Target, an MmcQ/YjbR family DNA-binding protein from Prevotellaceae: MNIEELRAYCLSLETVEEKFPFAKIKGGESVLVFYVCNHIFAMVDLDDSDIVNIKCQPERIVDLREHCEWAGKASHMNNKYWLGMRLSGVPDDTAKELISNSYSIVKEKYRKKKR

Starting design, a 94-residue minibinder: NEDEDAPFAISFYLVIPLSREFSHDEFEDFGKDLRKAKDKEVERIAKRLGKKIEYNFLMDFEPDSVSFRVKGSQRRALRKIREIIEREVKELDQ

A model of the two together, with the target as the first chain:
């Protein structure tokens, strides 16, 4: 999966916002962040690497890092709850599933309940 | 010299343990109060230095912690933002 495919998939999910939260800060212009319910579910520094930070279940993160060479540390994130996923190494179907998993974790946690 | 702009963005990352999981509403209220406190202090520093100060942060609540990724251009402001974050999280978790 490449960056354009990442953007397309993230934006295909319901009510996703794409932002550059550090755009006004020299050296932060390339940080791309995807939000659902006003909370981050995917982040990548376009100038730094092709590693995307996504939220994931802690036990699953342990398993993925143990078994998958493309699964590693999430730079500048809480690594108990965030996975670094290298786009060039991850199978496309797996990348989409992991992005959707992150989106769902964040959406369920921060979704306002209606009665 | 903390009063001078850094040649490139300053960043810091914090993970602060919490004694319990906080609700969505508690998190939203905390986020609003934290933004007000940080903006007020950054504005005070900006007036003293006679310039605008650019900064932003990403905040995330986890079941047992809250984390922050902060970027900005001014060393004194970033140090004060860190102090405010630590204080406000401590007050939240009491």
């Amino acid at each position: 999966m490449n960056i354009e495919e990442l953007r397309a998939y993230c934006l295909s999910l319901e009510t996703v916002e794409e932002k550059f939260p550090f755009a006004k800060i020299k050296g932060g212009e390339s940080v791309l962040v995807f939000y659902v319910c006003n909370h981050i579910f995917a982040m990548v520094d376009l100038d730094d690497s092709d590693i995307v930070n996504i939220k994931c279940q802690p036990e699953r993160i342990v398993d993925l890092r143990e078994h998958c060479e493309w699964a590693g540390k999430a730079s500048h994130m809480n690594n108990k709850y965030w996975l670094g996923m290298r786009l060039s190494g991850v199978p496309d179907d797996t990348a989409k599933e992991l992005i959707s998993n992150s989106y769902s974790i964040v959406k369920e946690k921060y979704r306002k309940k209606k009665r | 010299n903390e009063d001078e702009d850094a040649p490139f963005a300053i960043s810091f990352y914090l993970v602060i343990p919490l004694s319990r999981e906080f609700s969505h509403d508690e998190f939203e209220d905390f986020g609003k109060d934290l933004r007000k406190a940080k903006d007020k202090e950054v504005e005070r520093i900006a007036k003293r230095l006679g310039k605008k100060i650019e900064y932003n942060f990403l905040m995330d609540f986890e079941p047992d912690s809250v984390s922050f990724r902060v970027k900005g251009s001014q060393r004194r402001a970033l140090r004060k933002i860190r102090e405010i974050i630590e204080r406000e999280v401590k007050e939240l978790d009491q």

The site on the target combines a hydrophobic patch (Pro21, Phe22, Ile40, Met43), a loop running from His76 to Tyr81, and a polar area around Lys55 and Trp82, with Lys109 and Tyr110 on a helix. The binder meets it mainly with three strands, their loops and its first helix. Every structure and binding outcome here is computed, not measured.

## Round 1: Glu62 and Ser65

Binder Glu62 forms a salt bridge with target Lys55 and touches Tyr81 and Trp82, while binder Ser65 hydrogen-bonds to target Asn78. Is predicted binding lower or higher after Glu62→Phe and Ser65→Thr?

Far lower, and the binder cannot be placed reliably. Losing the salt bridge is a plausible cause, though either substitution could be responsible. The start remains the working design.

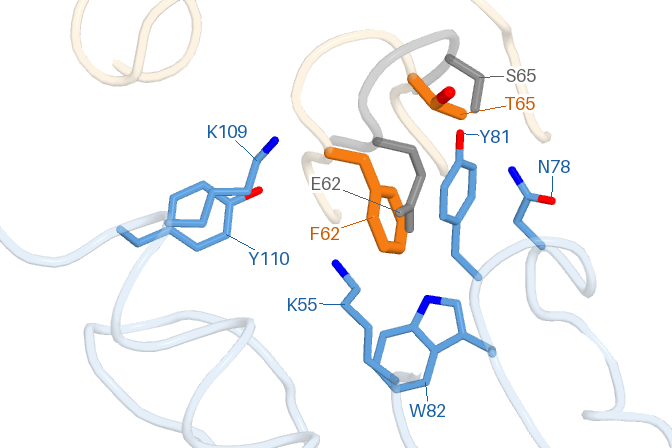
Glu62→Phe and Ser65→Thr overlaid on the earlier pose near target Lys55, Asn78 and Trp82, with old side chains gray, new ones orange and target residues blue. Dashes in these pictures mark polar contacts in a single prediction; the text counts only contacts that most of the models share.

## Round 2: Glu28 and Ser65

Binder Glu28, in the first helix, has no steady partner, while Ser65, on the third strand, bonds to target Asn78. Do Glu28→Ala and Ser65→Leu make the binder stick better?

No, predicted binding is much worse, with no dependable pose. Leucine cannot make serine's hydrogen bond and may crowd the loop, but its effect is not isolated.

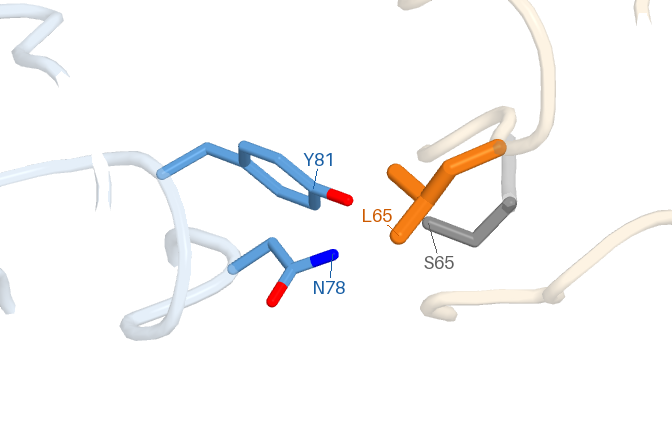
Ser65→Leu overlaid on the earlier pose beside target Asn78 and Tyr81.

## Round 3: His24

His24, in the binder's first helix, rests against target Tyr110. Does His24→Met improve binding?

No, the prediction is roughly neutral. Methionine touches target Lys109 as well as Tyr110, apparently to little benefit, and histidine stays.

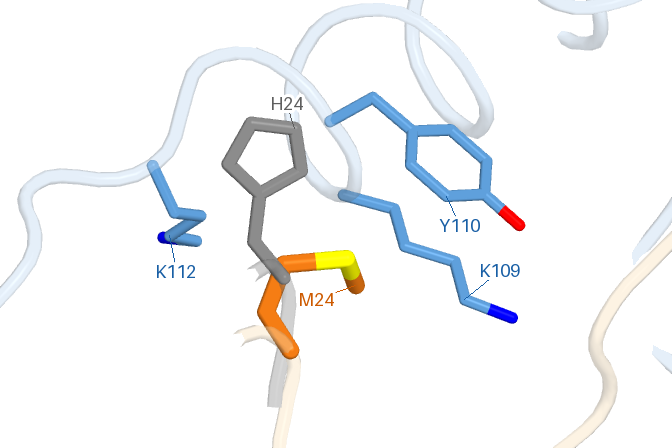
His24→Met with target Lys109, Tyr110 and Lys112.

## Round 4: Arg69

Arg69, on the binder's third strand, lies against target Met43 and His76. Is binding lower or higher after Arg69→Trp?

Far higher, by prediction. Tryptophan keeps both contacts and adds target Phe22 and Val31. Its ring probably suits this hydrophobic patch better than a charge that is costly to bury. Trp69 enters the working design.

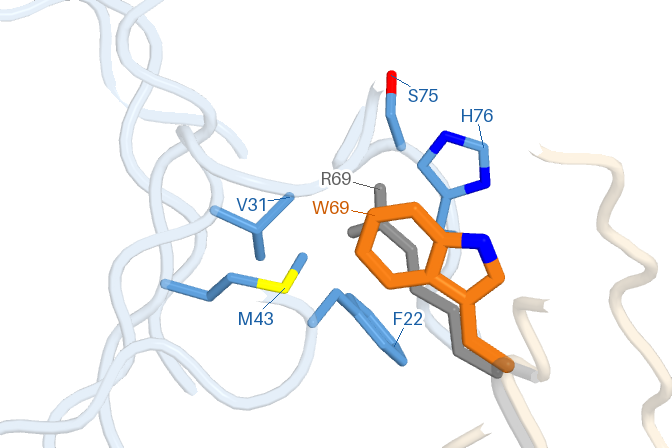
Arg69→Trp among target Phe22, Val31, Met43 and His76.

## Round 5: Phe61 and Pro63

The backbone of binder Phe61 hydrogen-bonds to target Lys109, and binder Pro63 leans on target Tyr81. Would Phe61→His with Pro63→Phe give a better grip?

No, modelled binding is far worse, and no reliable pose emerges. Proline may shape the turn between the second and third strands, although losing Phe61 could matter too.

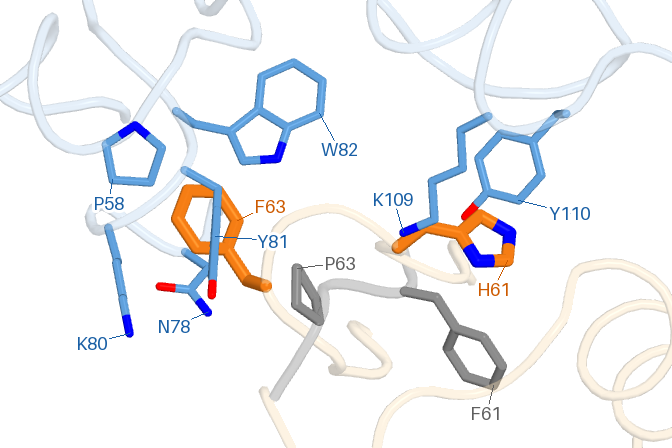
Phe61→His and Pro63→Phe overlaid on the earlier pose near target Tyr81 and Lys109.

## Round 6: Trp69 and Lys71

Binder Trp69 covers target Phe22, Val31, Met43 and His76, and its strand neighbour Lys71 also touches Phe22. Do Trp69→Leu and Lys71→Met improve binding?

No, together they are predicted to be about neutral. Leucine gives up target Val31, while methionine adds target Ile25, so a loss and a gain may cancel. The working design is unchanged.

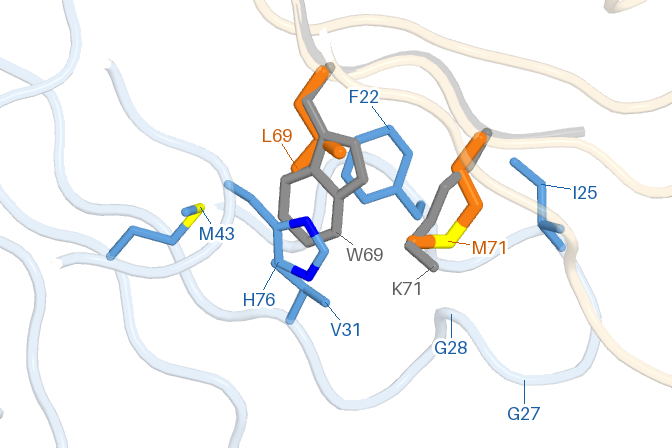
Trp69→Leu and Lys71→Met with target Phe22, Ile25, Val31 and Met43.

## Round 7: Asp64

Asp64, in a binder loop, pairs with the charge of target Lys80 and hydrogen-bonds to Tyr81. Does binding fall or rise after Asp64→Pro?

It falls sharply in the prediction, leaving the pose uncertain. Proline can supply neither interaction and may also distort the turn.

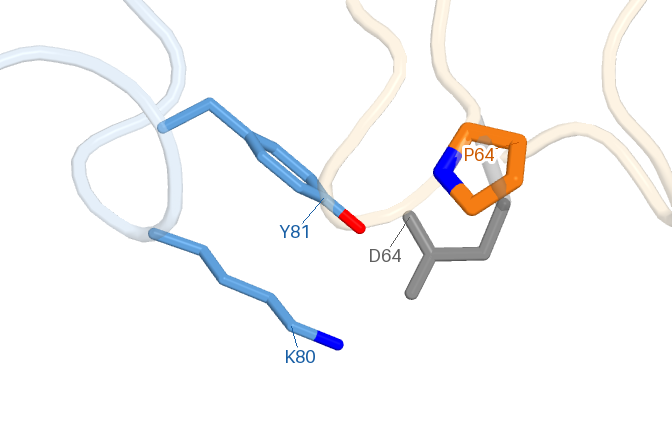
Asp64→Pro overlaid on the earlier pose beside target Lys80 and Tyr81.

## Round 8: Gly72

Gly72, on the binder's third strand, only grazes target Ile25. Does Gly72→Tyr make the binder stick better?

No, computed binding is worse. Tyrosine also just grazes Ile25, and although binder Glu62 and Lys71 pick up contacts, these do not explain the decline.

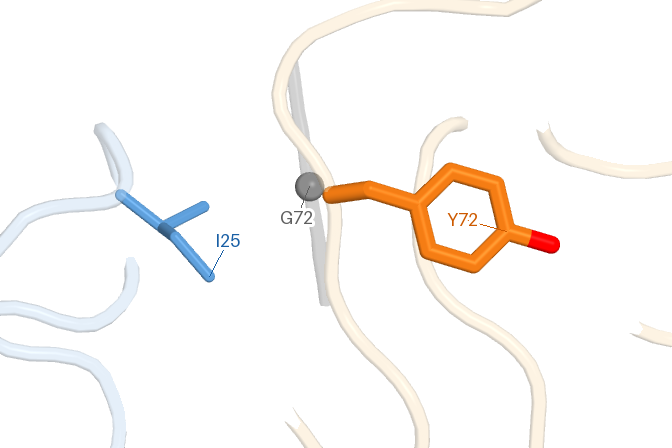
Gly72→Tyr beside target Ile25.

## Round 9: Phe57 and Leu58

On the binder's second strand, Phe57 brushes target Phe22, and Leu58 nestles against target Pro21, Phe22 and Ile40. Do Phe57→Pro and Leu58→Pro improve binding?

No, they make predicted binding far worse. Neither proline holds a steady contact. Lacking backbone amide hydrogens, they probably disrupt the strand as well as removing hydrophobic packing.

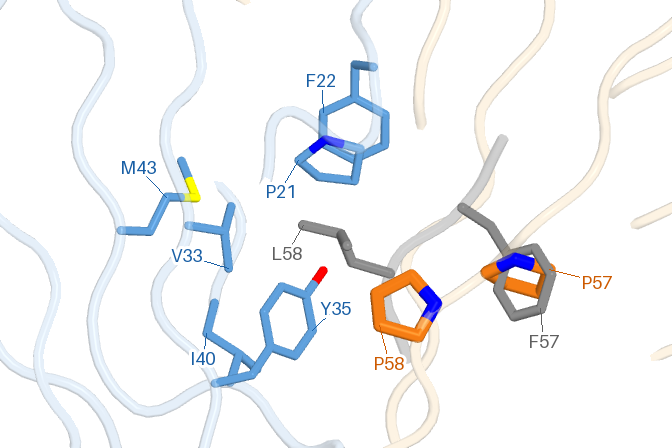
Phe57→Pro and Leu58→Pro with target Pro21, Phe22 and Ile40.

## Round 10: Tyr13 and Lys71

Tyr13, on the binder's first strand, lies on target His76 and Met77 and hydrogen-bonds to the backbone of Met77 and Asn78. Binder Lys71 touches target Phe22. Is binding lower or higher after Tyr13→Phe and Lys71→Met?

Higher, as modelled. Phenylalanine keeps the packing without the hydrogen bonds, and methionine reaches target Phe22, Ile25 and Gly28. Broader nonpolar contact may explain the gain, but neither substitution can take sole credit. Both join the working design.

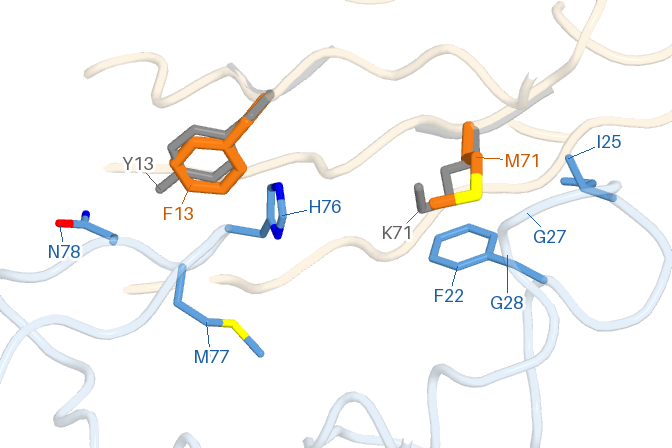
Tyr13→Phe and Lys71→Met with target Phe22, Ile25, His76 and Met77.

## Round 11: Asn56 and Pro63

Asn56, on the binder's second strand, bonds to the backbone of target Pro21 and touches Phe22; binder Pro63 meets target Tyr81. Do Asn56→Trp and Pro63→Phe help the binder hold on?

No, expected binding is much worse. Tryptophan touches the same residues without the hydrogen bond, phenylalanine finds no steady partner, and binder Leu58 loses target Pro21 and Phe22. Either bulky replacement might unseat the binder.

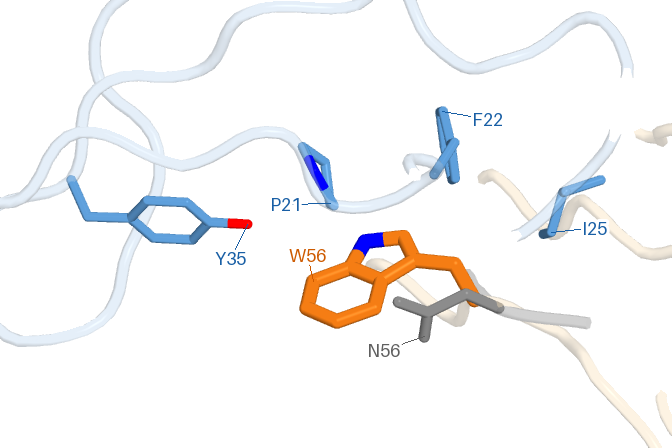
Asn56→Trp with target Pro21, Phe22, Ile25 and Tyr35.

## Round 12: Phe13 and Tyr55

Binder Phe13 sits on target His76 and Met77, while Tyr55, on the second strand, skims target Ile25. Do Phe13→Leu and Tyr55→Asp improve binding?

No, predicted binding worsens. Leucine keeps both contacts and aspartate forms a salt bridge with target Lys24, but binder Ala9 and Asn56 lose their hydrogen bonds to the target backbone. Those losses may outweigh the new charge pair.

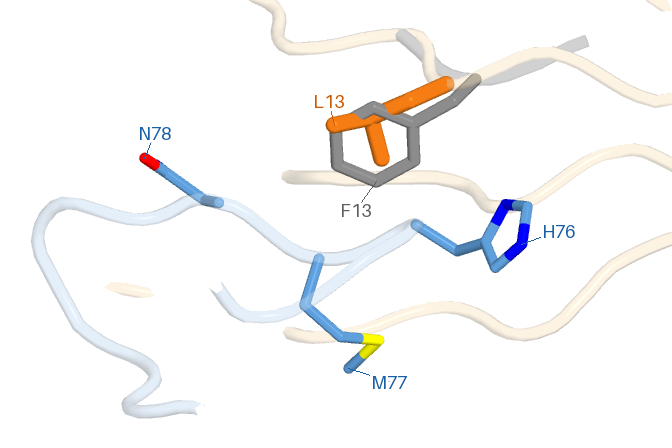
Phe13→Leu with target His76, Met77 and Asn78.

## Round 13: Phe27

Phe27, in the binder's first helix, now makes only glancing contact with target Tyr110. Is binding lower or higher after Phe27→Trp?

Neither; the prediction is essentially the same. The larger ring finds no lasting contact, which probably explains why, and is not kept.

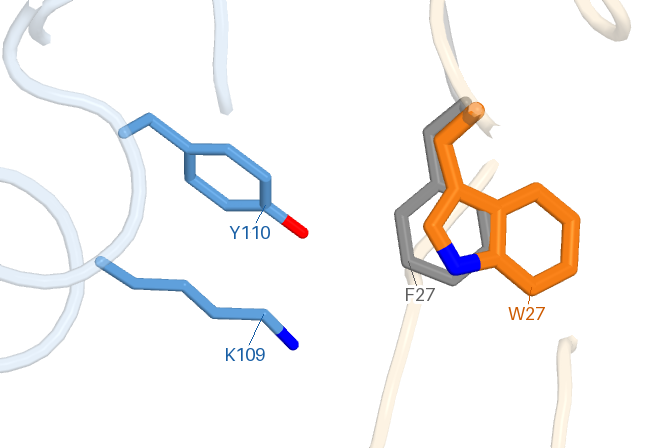
Phe27→Trp near target Lys109 and Tyr110.

## Round 14: Ser65

Binder Ser65 still hydrogen-bonds to target Asn78. Does Ser65→Arg make the binder stick better?

No, modelled binding is worse. Arginine lies against target Asn78 and Tyr81 but brings its positive charge near Lys80, and binder Val15 loses its contact with Asn78. Repulsion, crowding and the missing hydrogen bond may all contribute.

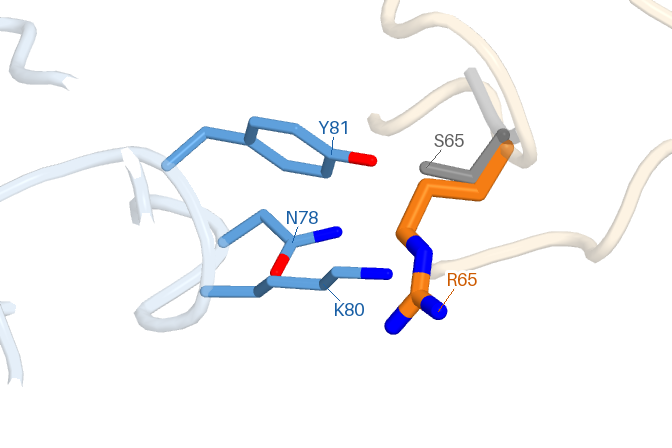
Ser65→Arg with target Asn78, Lys80 and Tyr81.

## Round 15: Glu54

Glu54, in a binder loop, rests against target Lys24. Does Glu54→Asp improve binding?

No, it is computed to be roughly neutral. The shorter acid scarcely reaches target Lys24 and Ile25, suggesting that the original contact contributes little. Glutamate stays.

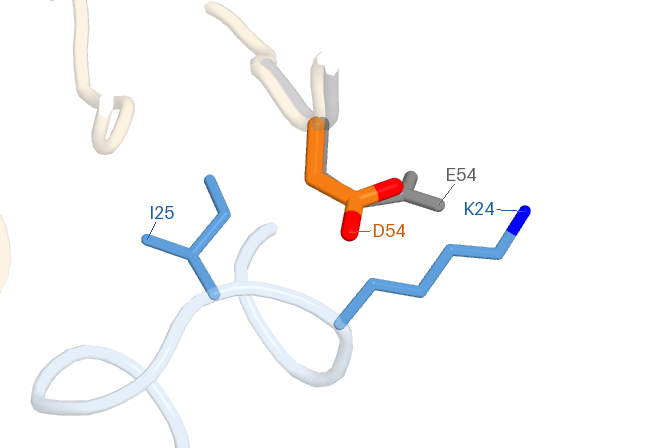
Glu54→Asp near target Lys24 and Ile25.

## Round 16: Glu54 again

With binder Glu54 still against target Lys24, is binding lower or higher after Glu54→Tyr?

Neither; predicted binding hardly moves. Tyrosine touches the same lysine, so a negative charge seems unnecessary here. The substitution is not carried forward.

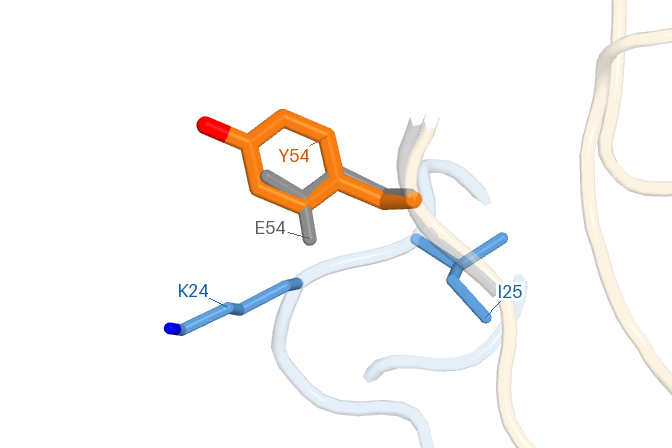
Glu54→Tyr near target Lys24 and Ile25.

## Round 17: Met59

Met59, on the binder's second strand, lightly touches target Ile40. Would Met59→Gln tighten the hold?

No, expected binding stays roughly where it was. Glutamine's contact is equally faint, so this side chain probably adds little to the interface. Methionine remains.

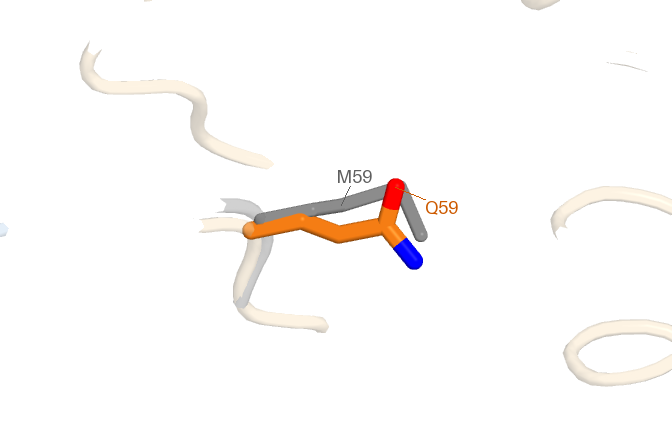
Met59→Gln, with no target residue close enough to be drawn.

## Round 18: His24 and Phe27

In the binder's first helix, His24 leans on target Tyr110 and Phe27 just brushes it. Do His24→Pro and Phe27→Glu improve binding?

Yes, predicted binding improves. Proline keeps the contact, while glutamate forms a salt bridge with target Lys109 and both touches and hydrogen-bonds to Tyr110. These polar links are the likely reason, though neither substitution is tested alone. Both enter the working design.

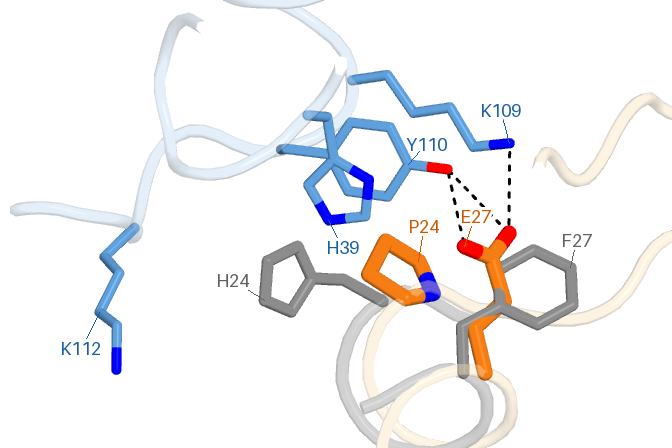
His24→Pro and Phe27→Glu with target His39, Lys109 and Tyr110.

## Round 19: Pro7 and Gly72

Binder Pro7, in a loop, grazes target Lys26, as binder Gly72 does target Ile25. Is binding lower or higher after Pro7→Glu and Gly72→Leu?

Neither; it is modelled as about the same. Both contacts remain marginal, which may be why, although binder Glu62 loses its hydrogen bond to target Trp82. Neither substitution is kept.

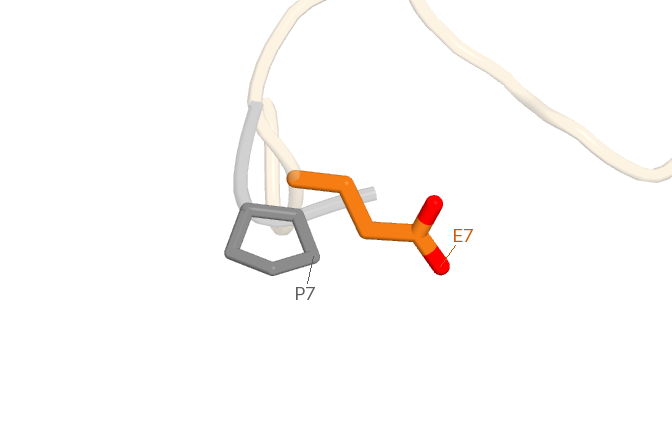
Pro7→Glu, with no target residue close enough to be drawn.

## What does this target want from a binder?

The best design carries Tyr13→Phe, His24→Pro, Phe27→Glu, Arg69→Trp and Lys71→Met. It is predicted to bind far better than the start, with a confidently modelled interface.

Its sequence: NEDEDAPFAISFFLVIPLSREFSPDEEEDFGKDLRKAKDKEVERIAKRLGKKIEYNFLMDFEPDSVSFWVMGSQRRALRKIREIIEREVKELDQ

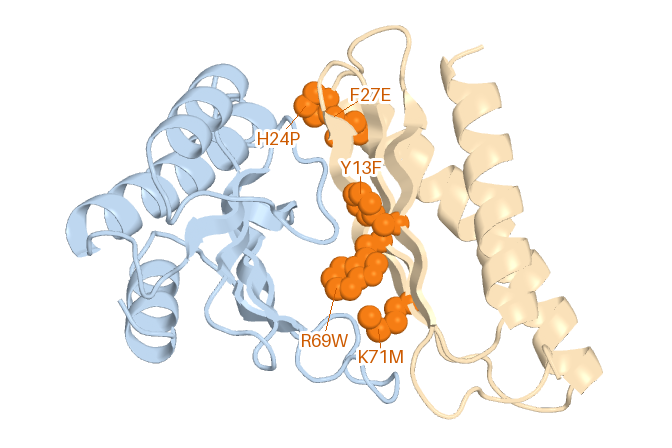
The whole final complex, with the target pale blue, the binder pale orange and side chains that differ from the start as orange spheres.

The predictions favor nonpolar side chains at binder positions 58, 69 and 71, around target Phe22, with tryptophan in place of arginine at 69 the clearest single gain. Phenylalanine at binder position 13 suffices against target His76 and Met77.

Elsewhere they favor acids facing lysines: binder Asp60 and Glu62 at target Lys55, binder Asp64 at target Lys80, and binder Glu27, introduced with Pro24, at target Lys109. Small hydrogen-bonding side chains appear to suit binder positions 56 and 65, and proline position 63, though much of that evidence comes from paired substitutions.

They argue against prolines in the binder's second strand or at 64, a bulky or positive residue at 65, and tyrosine at 72. The substitutions tried at binder positions 54 and 59 make little predicted difference.